# Nanobody mutations against an archaeal DUF424 family protein

The target was a DUF424 family protein from Archaea: MISVQFHENVVSLCDSELIGKTFEEGKHFLVVSEIFYRGEEMNKKKVIEVLKNAISINLVGKKTIAIALEEGFIQKKDIIHIQGVPHVQIYAF

Starting nanobody, numbered sequentially along the chain: QVQLQESGGGSVQAGGSLKLSCAASGRTFRLLVIGWFRQAPGQDREFVATIVDEEYASYADSVKGRFTISRDNAKNTGYLQMNSLKPEDTAVYYCAAAFGQYVFGPSDYAYWGQGTQVTVSS

Predicted starting complex, target first:
């Protein structure tokens, strides 16, 4: 499942099983914090609807990013990996 | 919608200490990664320290063991305690903030303060 949380000007979407974990690689780290990422559990159809309406997004995990990539919301160049975990941050302020 | 304001800069002799504060406005402080950067004349902006939540902090090698980053979410304020200061620490220090949980360089941060000068004399 994918956890979706709405913040004032960014939507976070995260593979639910990753929430609460920290990934480190060199000086880079990814903290998948409960307060930022935990929200409503959504299926693929709802996730696509959320992404259609989002301006700023923060994505974590293989499932979430596969949907966003397949549906054309992100490009491969937007994706970084920390310990094999893909992450995307796109902020339009 | 996040505004950041640094304070606590100044001049100090080598070996001295300063504590910088970063006051944040807005409703989202607890969701932010807080970072400190510094820039000496003629240099690029350099990473100093970052803190995620109240639990996870990371430091540049040049300040490790001397600087401590912290935050008080109830006061919407981040802090940088700088001990054992050296002339090489002379720079304008910037507070920065971002949503998200991956931080490395200045391009990862969306919000910036105006900077506060730190000068360390021999």
């Amino acid at each position: 499942m994918i956890s979706v949380q709405f913040h004032e000007n960014v939507v976070s979407l995260c593979d639910s099983e990753l929430i609460g974990k920290t990934f480190e690689e060199g000086k880079h780290f990814l903290v998948v914090s409960e307060i930022f990422y935990r929200g409503e559990e959504m299926n693929k159809k709802k996730v696509i609807e959320v992404l259609k309406n989002a301006i700023s997004i923060n994505l974590v995990g293989k499932k979430t990013i596969a949907i966003a990539l397949e549906e054309g919301f992100i490009q491969k160049k937007d994706i970084i990996h920390i310990q094999g975990v893909p992450h995307v941050q796109i902020y339009a302020f | 919608q996040v505004q950041l304001q640094e304070s606590g800069g100044g001049s100090v002799q080598a070996g001295g200490s300063l504590k910088l504060s970063c006051a944040a406005s807005g409703r989202t402080f607890r969701l932010l990664v807080i970072g400190w950067f510094r820039q000496a004349p003629g240099q690029d902006r350099e990473f100093v320290a970052t803190i995620v939540d109240e639990e996870y902090a990371s430091y540049a090698d040049s300040v490790k063991g001397r600087f401590t980053i912290s935050r008080d979410n109830a006061k919407n304020t981040g802090y940088l305690q700088m001990n054992s200061l050296k002339p090489e620490d002379t720079a304008v220090y910037y507070c920065a903030a971002a949503f998200g949980q991956y931080v490395f360089g200045p391009s990862d941060y969306a919000y910036w303060g105006q900077g506060t000068q730190v000068t360390v004399s021999s």

All structures described here were modelled, and every effect on binding comes from calculation rather than experiment.

## D53→G and S58→F

The first candidate combined D53→G and S58→F in the binder's CDR2, and computed binding was essentially unchanged. One mutation removed a negative charge and the other added an aromatic ring. Neither the starting design nor the candidate could be placed reliably on the target, so contacts offered no explanation. The starting design remained the running best.

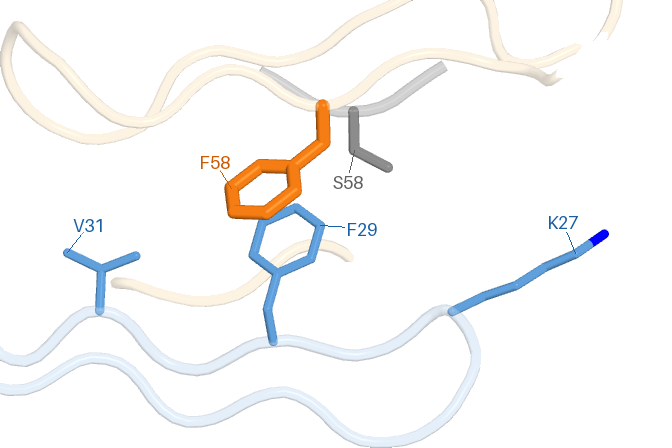
Binder mutation S58→F, with the old side chain in gray, the new one in orange and target K27, F29 and V31 in blue. Only one of the repeated predictions is pictured each time, with dashes for its possible hydrogen bonds; the description keeps to bonds found in a majority of the models.

## Y102→H and F104→Y

With Y102→H and F104→Y in CDR3, predicted affinity stayed about level. Both positions remained aromatic, with a smaller, more polar ring at 102 and an added hydroxyl at 104. The binding orientation was still uncertain, and neither mutation was kept.

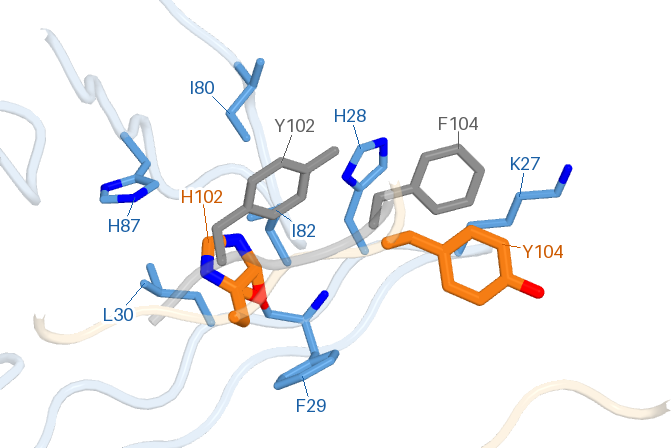
Y102→H and F104→Y, shown with target K27, H28, F29, L30, I80, I82 and H87.

## S58→V and Y102→A

Pairing S58→V in CDR2 with Y102→A in CDR3 had no clear predicted effect. The model did settle on an orientation, in which V58 lay against target F29, while A102 touched target L30 and H87 and hydrogen-bonded through its backbone to Q89. These small side chains may have buried too little surface to help. The starting design was retained.

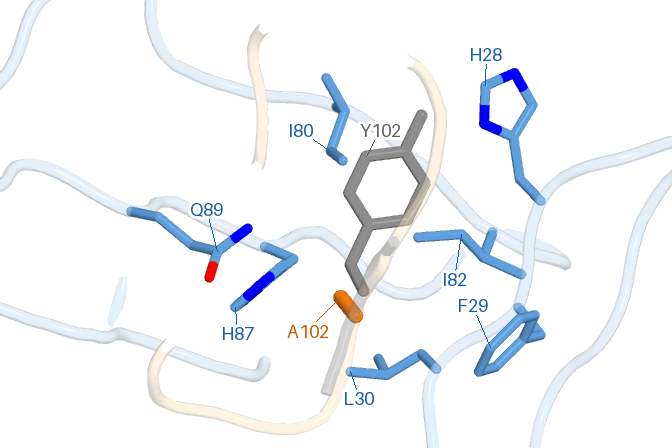
Y102→A, shown with target H28, F29, L30, I80, I82, H87 and Q89.

## F99→Y and Q101→N

The candidate carrying F99→Y and Q101→N, both in CDR3, scored about the same as the running best. It too had a defined orientation. Y99 rested against target N9, V10, F36, Y91 and F93, with hydrogen bonds to N9 and, through its backbone, to Y91. N101 paired backbone to backbone with target V31, touched Y37 and hydrogen-bonded to S33. Why these contacts brought no predicted gain was unclear, and the pair was dropped.

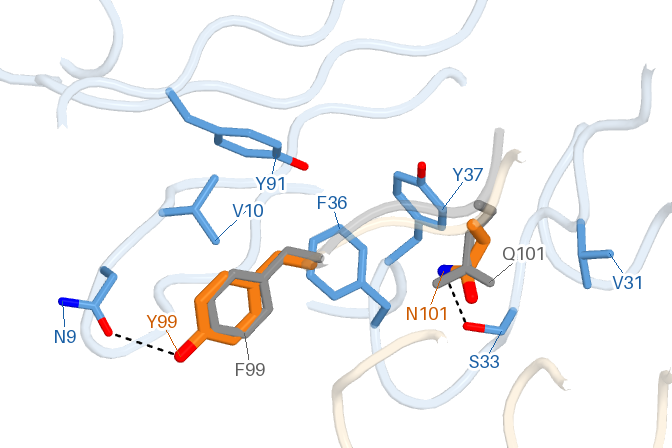
Q101→N and F99→Y, shown with target N9, V10, V31, S33, F36, Y37 and Y91.

## F99→W and A110→Q

Computed binding went up with F99→W and A110→Q in CDR3. Where the starting design had lacked a reliable placement, W99 now sat against target V10, F36, Y91 and F93, and Q110 also reached F93. A broad indole ring suits such a nonpolar, largely aromatic patch, although its contribution could not be separated from that of the glutamine. This candidate became the running best.

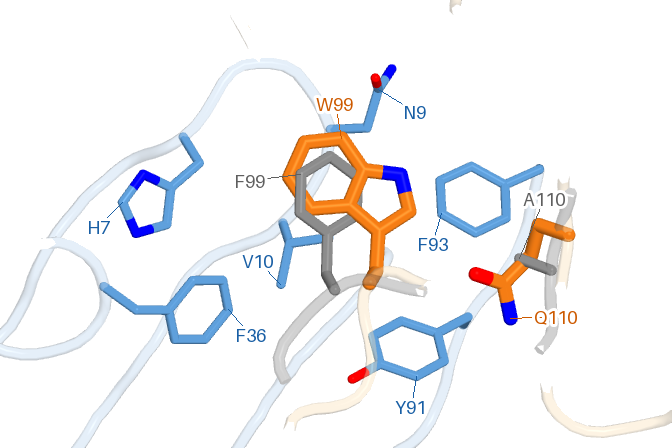
F99→W and A110→Q, shown with target H7, N9, V10, F36, Y91 and F93.

## L31→Y and S58→R

L31→Y in CDR1 and S58→R in CDR2 together produced a predicted gain. S58 had hydrogen-bonded to the backbone of target K27, whereas the longer, positively charged R58 formed a salt bridge with target E24; both touched F29. Binder Y31 kept the leucine's contacts with target H7 and I35 but not F36.

Elsewhere, binder D53 gained a hydrogen bond to target S33 and contact with I35, and W99 reached target H7. Binder R30 left target I35, and binder D61 lost its salt bridge to target K27. The new charge pair at E24 plausibly helped, but it came amid this wider rearrangement. Both mutations were carried forward.

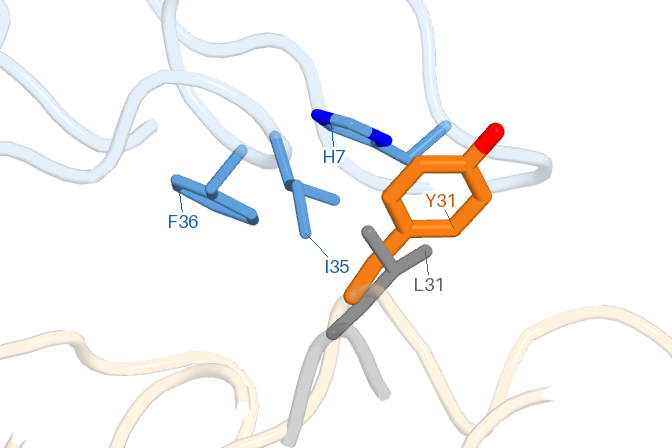
L31→Y, shown with target H7, I35 and F36.

## Y56→L and F104→L

Predicted affinity was much lower with Y56→L in CDR2 and F104→L in CDR3. Y56 had rested on target V31, which L56 only grazed. L104 kept the contact with target K27 and added F29. Two hydrogen bonds disappeared, from binder D53 to target S33 and from the Y102 backbone to target Q89. Leucine may have covered the strand around V31 less well than a flat ring, though either mutation could have contributed. Both were discarded.

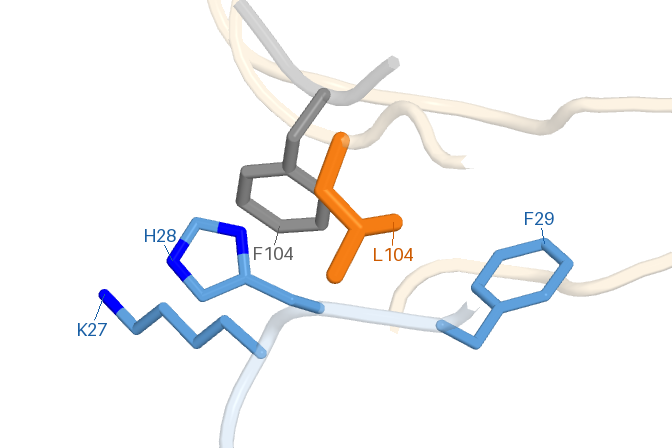
F104→L, shown with target K27, H28 and F29.

## Y56→F and F104→G

Y56→F and F104→G, at the same two positions, left computed binding roughly where it was. F56 extended the tyrosine's contact from target V31 to T22 and F29, while G104 gave up target K27 and merely brushed H28. Binder V103 gained packing and a backbone hydrogen bond with target F29, and Q101 bonded to target S33. However, D53 lost target S33 and I35, and Y102 lost its bond to Q89.

Those same two hydrogen bonds had vanished with the leucines, so their loss alone seemed unlikely to explain that earlier drop. Here, gains and losses may have cancelled. The running best was unchanged.

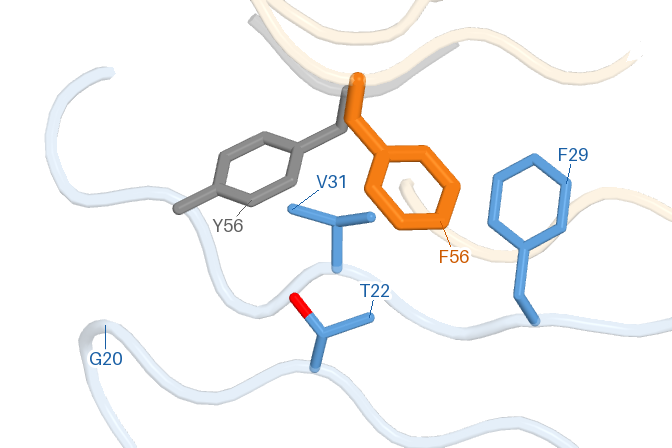
Y56→F, shown with target G20, T22, F29 and V31.

## R58→S and W99→R

Combining the CDR2 reversion R58→S with W99→R in CDR3 caused a large predicted loss. The model no longer found a dependable orientation. In the running best, R58 had bridged to target E24 and touched F29, and W99 had covered target H7, V10, F36, Y91 and F93. Serine had already been compatible with a defined complex alongside W99, which pointed to R99 as the likelier problem: a charged side chain is costly to bury in a nonpolar patch. Neither mutation was kept.

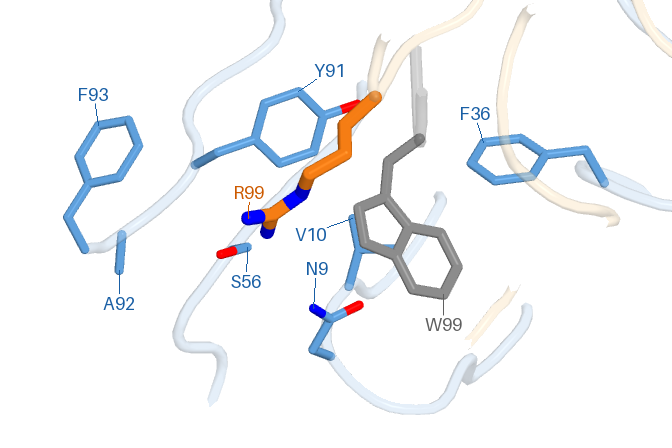
W99→R, shown with target N9, V10, F36, S56, Y91, A92 and F93.

## R58→Q and Y102→P

The predicted effect of R58→Q in CDR2 with Y102→P in CDR3 was negative. Neutral Q58 still touched target F29 but could not form the E24 salt bridge. Y102 had contacted target H28, L30, I80, I82 and H87, hydrogen-bonding to H28 and, by its backbone, to Q89. P102 instead lay against target F29 and V31.

Neighbouring Q101 traded its backbone pairing with target V31 and packing on F36 and Y37 for contact with L30 and new hydrogen bonds to V31 and Y37. Proline restricts the backbone and lacks an amide hydrogen, so it may have distorted the loop, compounding the lost charge. The candidate was set aside.

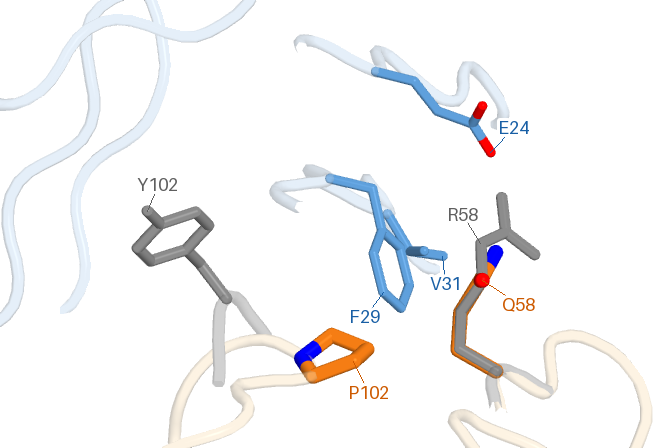
Y102→P and R58→Q, with the old binder laid onto the new pose and target E24, F29 and V31 drawn.

## G100→Y and Y102→N

Two CDR3 mutations, G100→Y and Y102→N, gave neither a predicted gain nor a loss. Y100 packed against target Q89 and Y91, replacing the glycine's backbone hydrogen bonds to them, and the backbones of binder Q101 and W99 took over those bonds. N102 lost most of the tyrosine's packing but kept target H87 and the Q89 bond, and added a bond to the F29 backbone. Binder D53 lost its bond to target S33, and Q101 its pairing with V31. The ring added at 100 may have offset the one removed at 102. The running best stood.

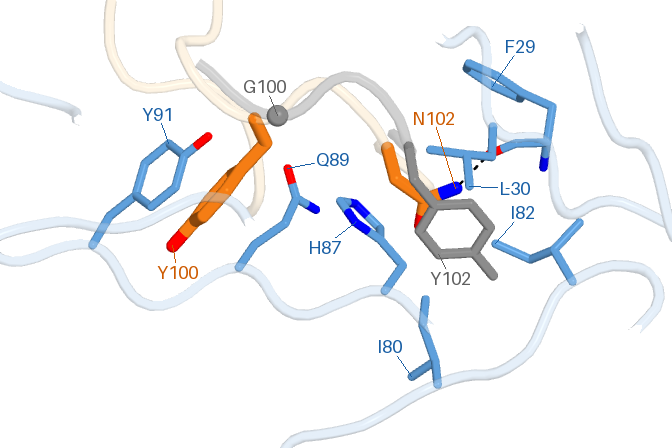
Y102→N and G100→Y, shown with target F29, L30, I80, I82, H87, Q89 and Y91.

## R27→N and R58→K

Predicted affinity held about steady after R27→N in CDR1 and R58→K in CDR2. Binder R27 had only skimmed target E8, and N27 made no lasting contact. K58 preserved both the E24 salt bridge and the F29 contact, suggesting that either long, positive side chain could serve. Binder Y56 gained a hydrogen bond to target E24 and Y102 reached F29, while D53 lost target S33 and I35. The mutations were not adopted.

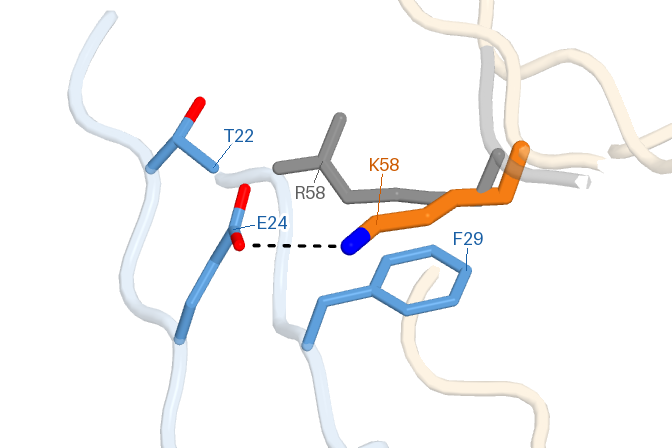
R58→K, shown with target T22, E24 and F29.

## Y31→P and W99→Y

Computed binding went down with Y31→P in CDR1 and W99→Y in CDR3. P31 retained target H7 but lost I35. Y99 covered much the same patch as the tryptophan, exchanging target H7 for N9. Binder Q110 gained target Y91, but hydrogen bonds from D53 to target S33 and from G100 to target Q89 were lost. Smaller side chains at both positions may have left the region around target H7 and I35 less well covered. Y31 and W99 stayed.

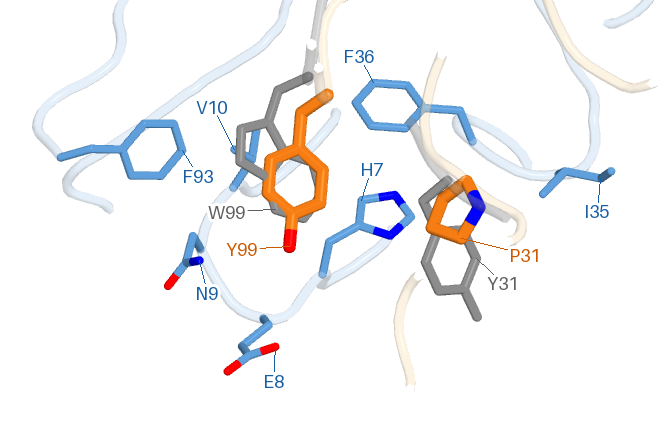
W99→Y and Y31→P, shown with target H7, E8, N9, V10, I35, F36 and F93.

## V52→I and Y111→R

A candidate with V52→I in CDR2 and Y111→R in CDR3 scored far below the running best. I52 added target F29 to the valine's contact with V31, and position 111 hardly touched target F93 before or after. Binder W99 lost contact with target F36. These modest changes did not account for so large a predicted loss, though crowding at 52 or disturbed support for CDR3 was possible. Neither mutation was retained.

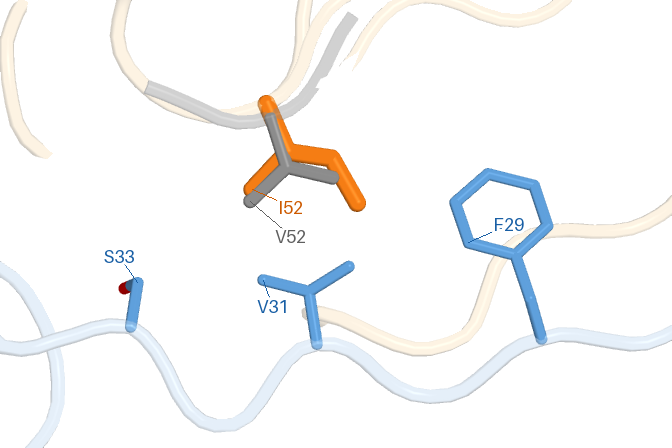
V52→I, shown with target F29, V31 and S33.

## Y56→F and Q101→N

With Y56→F in CDR2 and Q101→N in CDR3, predicted affinity was higher. F56 spread across target T22, E24, F29 and V31, where the tyrosine had contacted only V31. The shorter N101 kept the backbone pairing with target V31 and the Y37 contact, and packed on V31 in place of F36. Binder W99 gained a backbone hydrogen bond to target Y91, V103 reached F29 and Q110 reached Y91. Meanwhile, D53 lost target I35, and G100 lost its bonds to Q89 and Y91.

Closer packing around target F29 and V31 may have outweighed those losses. Each mutation had appeared earlier in a pair with no clear predicted effect, so neither could take sole credit. This candidate became the running best.

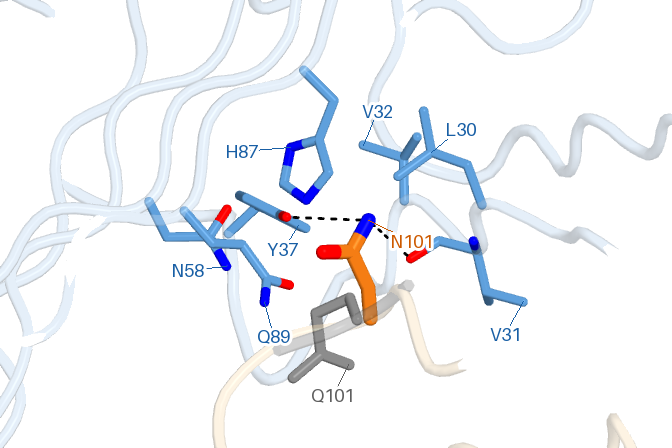
Q101→N, shown with target L30, V31, V32, Y37, N58, H87 and Q89.

## V52→F and N101→D

V52→F in CDR2 together with N101→D in CDR3 sent computed binding sharply down. F52 reached target F29 as well as V31, while binder T50 and V103 lost F29 and F56 lost target E24. D101 kept the asparagine's contacts and added packing on target L30 and hydrogen bonds to target Y37, N58 and H87.

The bulky ring may have displaced its neighbours, consistent with the earlier predicted loss involving I52. The new hydrogen bonds also may not have repaid the cost of burying a carboxylate. Both mutations were dropped.

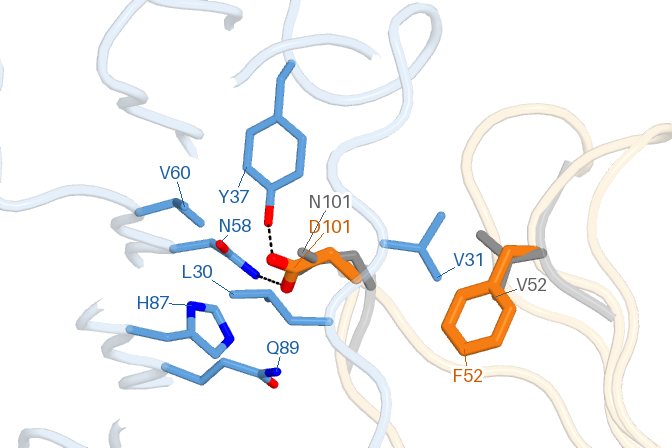
N101→D and V52→F, shown with target L30, V31, Y37, N58, V60, H87 and Q89.

## V103→S and F104→G

The CDR3 pair V103→S and F104→G gave a predicted loss. S103 still touched target F29 but offered less nonpolar surface than valine. F104 had rested on target K27 and H28, whereas G104 only grazed H28. Binder V52 gained target F29, but R58 lost it and W99 lost N9. Because G104 had been tolerated in an earlier pair, the serine or the combined loss of bulk may have been responsible. The running best was retained.

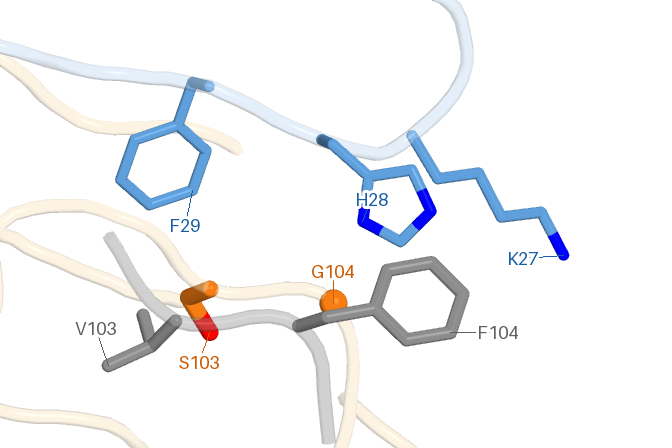
V103→S and F104→G, shown with target K27, H28 and F29.

## The best design and what the target favored

The best design carried L31→Y, Y56→F, S58→R, F99→W, Q101→N and A110→Q. Its interface was confidently modelled, and its predicted affinity was far higher than that of the start.

Final sequence: QVQLQESGGGSVQAGGSLKLSCAASGRTFRYLVIGWFRQAPGQDREFVATIVDEEFARYADSVKGRFTISRDNAKNTGYLQMNSLKPEDTAVYYCAAAWGNYVFGPSDYQYWGQGTQVTVSS

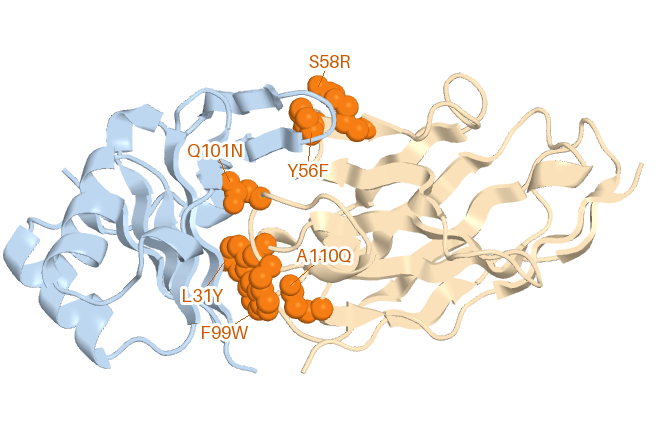
The whole final complex, with the target in pale blue, the binder in pale orange and side chains that differ from the start as orange spheres.

Since mutations came in pairs, preferences at single positions remained inferences. The predictions favored a large aromatic at binder position 99, with tryptophan covering target V10, F36, Y91 and F93 and Q110 alongside. Binder Y31 covered nearby target H7 and I35. Along the strand bearing target F29 and V31, they favored a compact valine at 52, phenylalanine at 56, and arginine or lysine at 58 to pair with target E24.

In the rest of CDR3, the predictions favored a neutral asparagine at 101, with its backbone bonded to target V31, followed by nonpolar bulk at 103 and 104. Y102 reached target H28, I80, I82 and H87, although asparagine was tolerated there alongside Y100. The changes to avoid, on these predictions, were a charge at 99 or 101, proline at 31 or 102, a larger residue at 52, leucines at 56 and 104, arginine at 111, and trimming 103 and 104 together.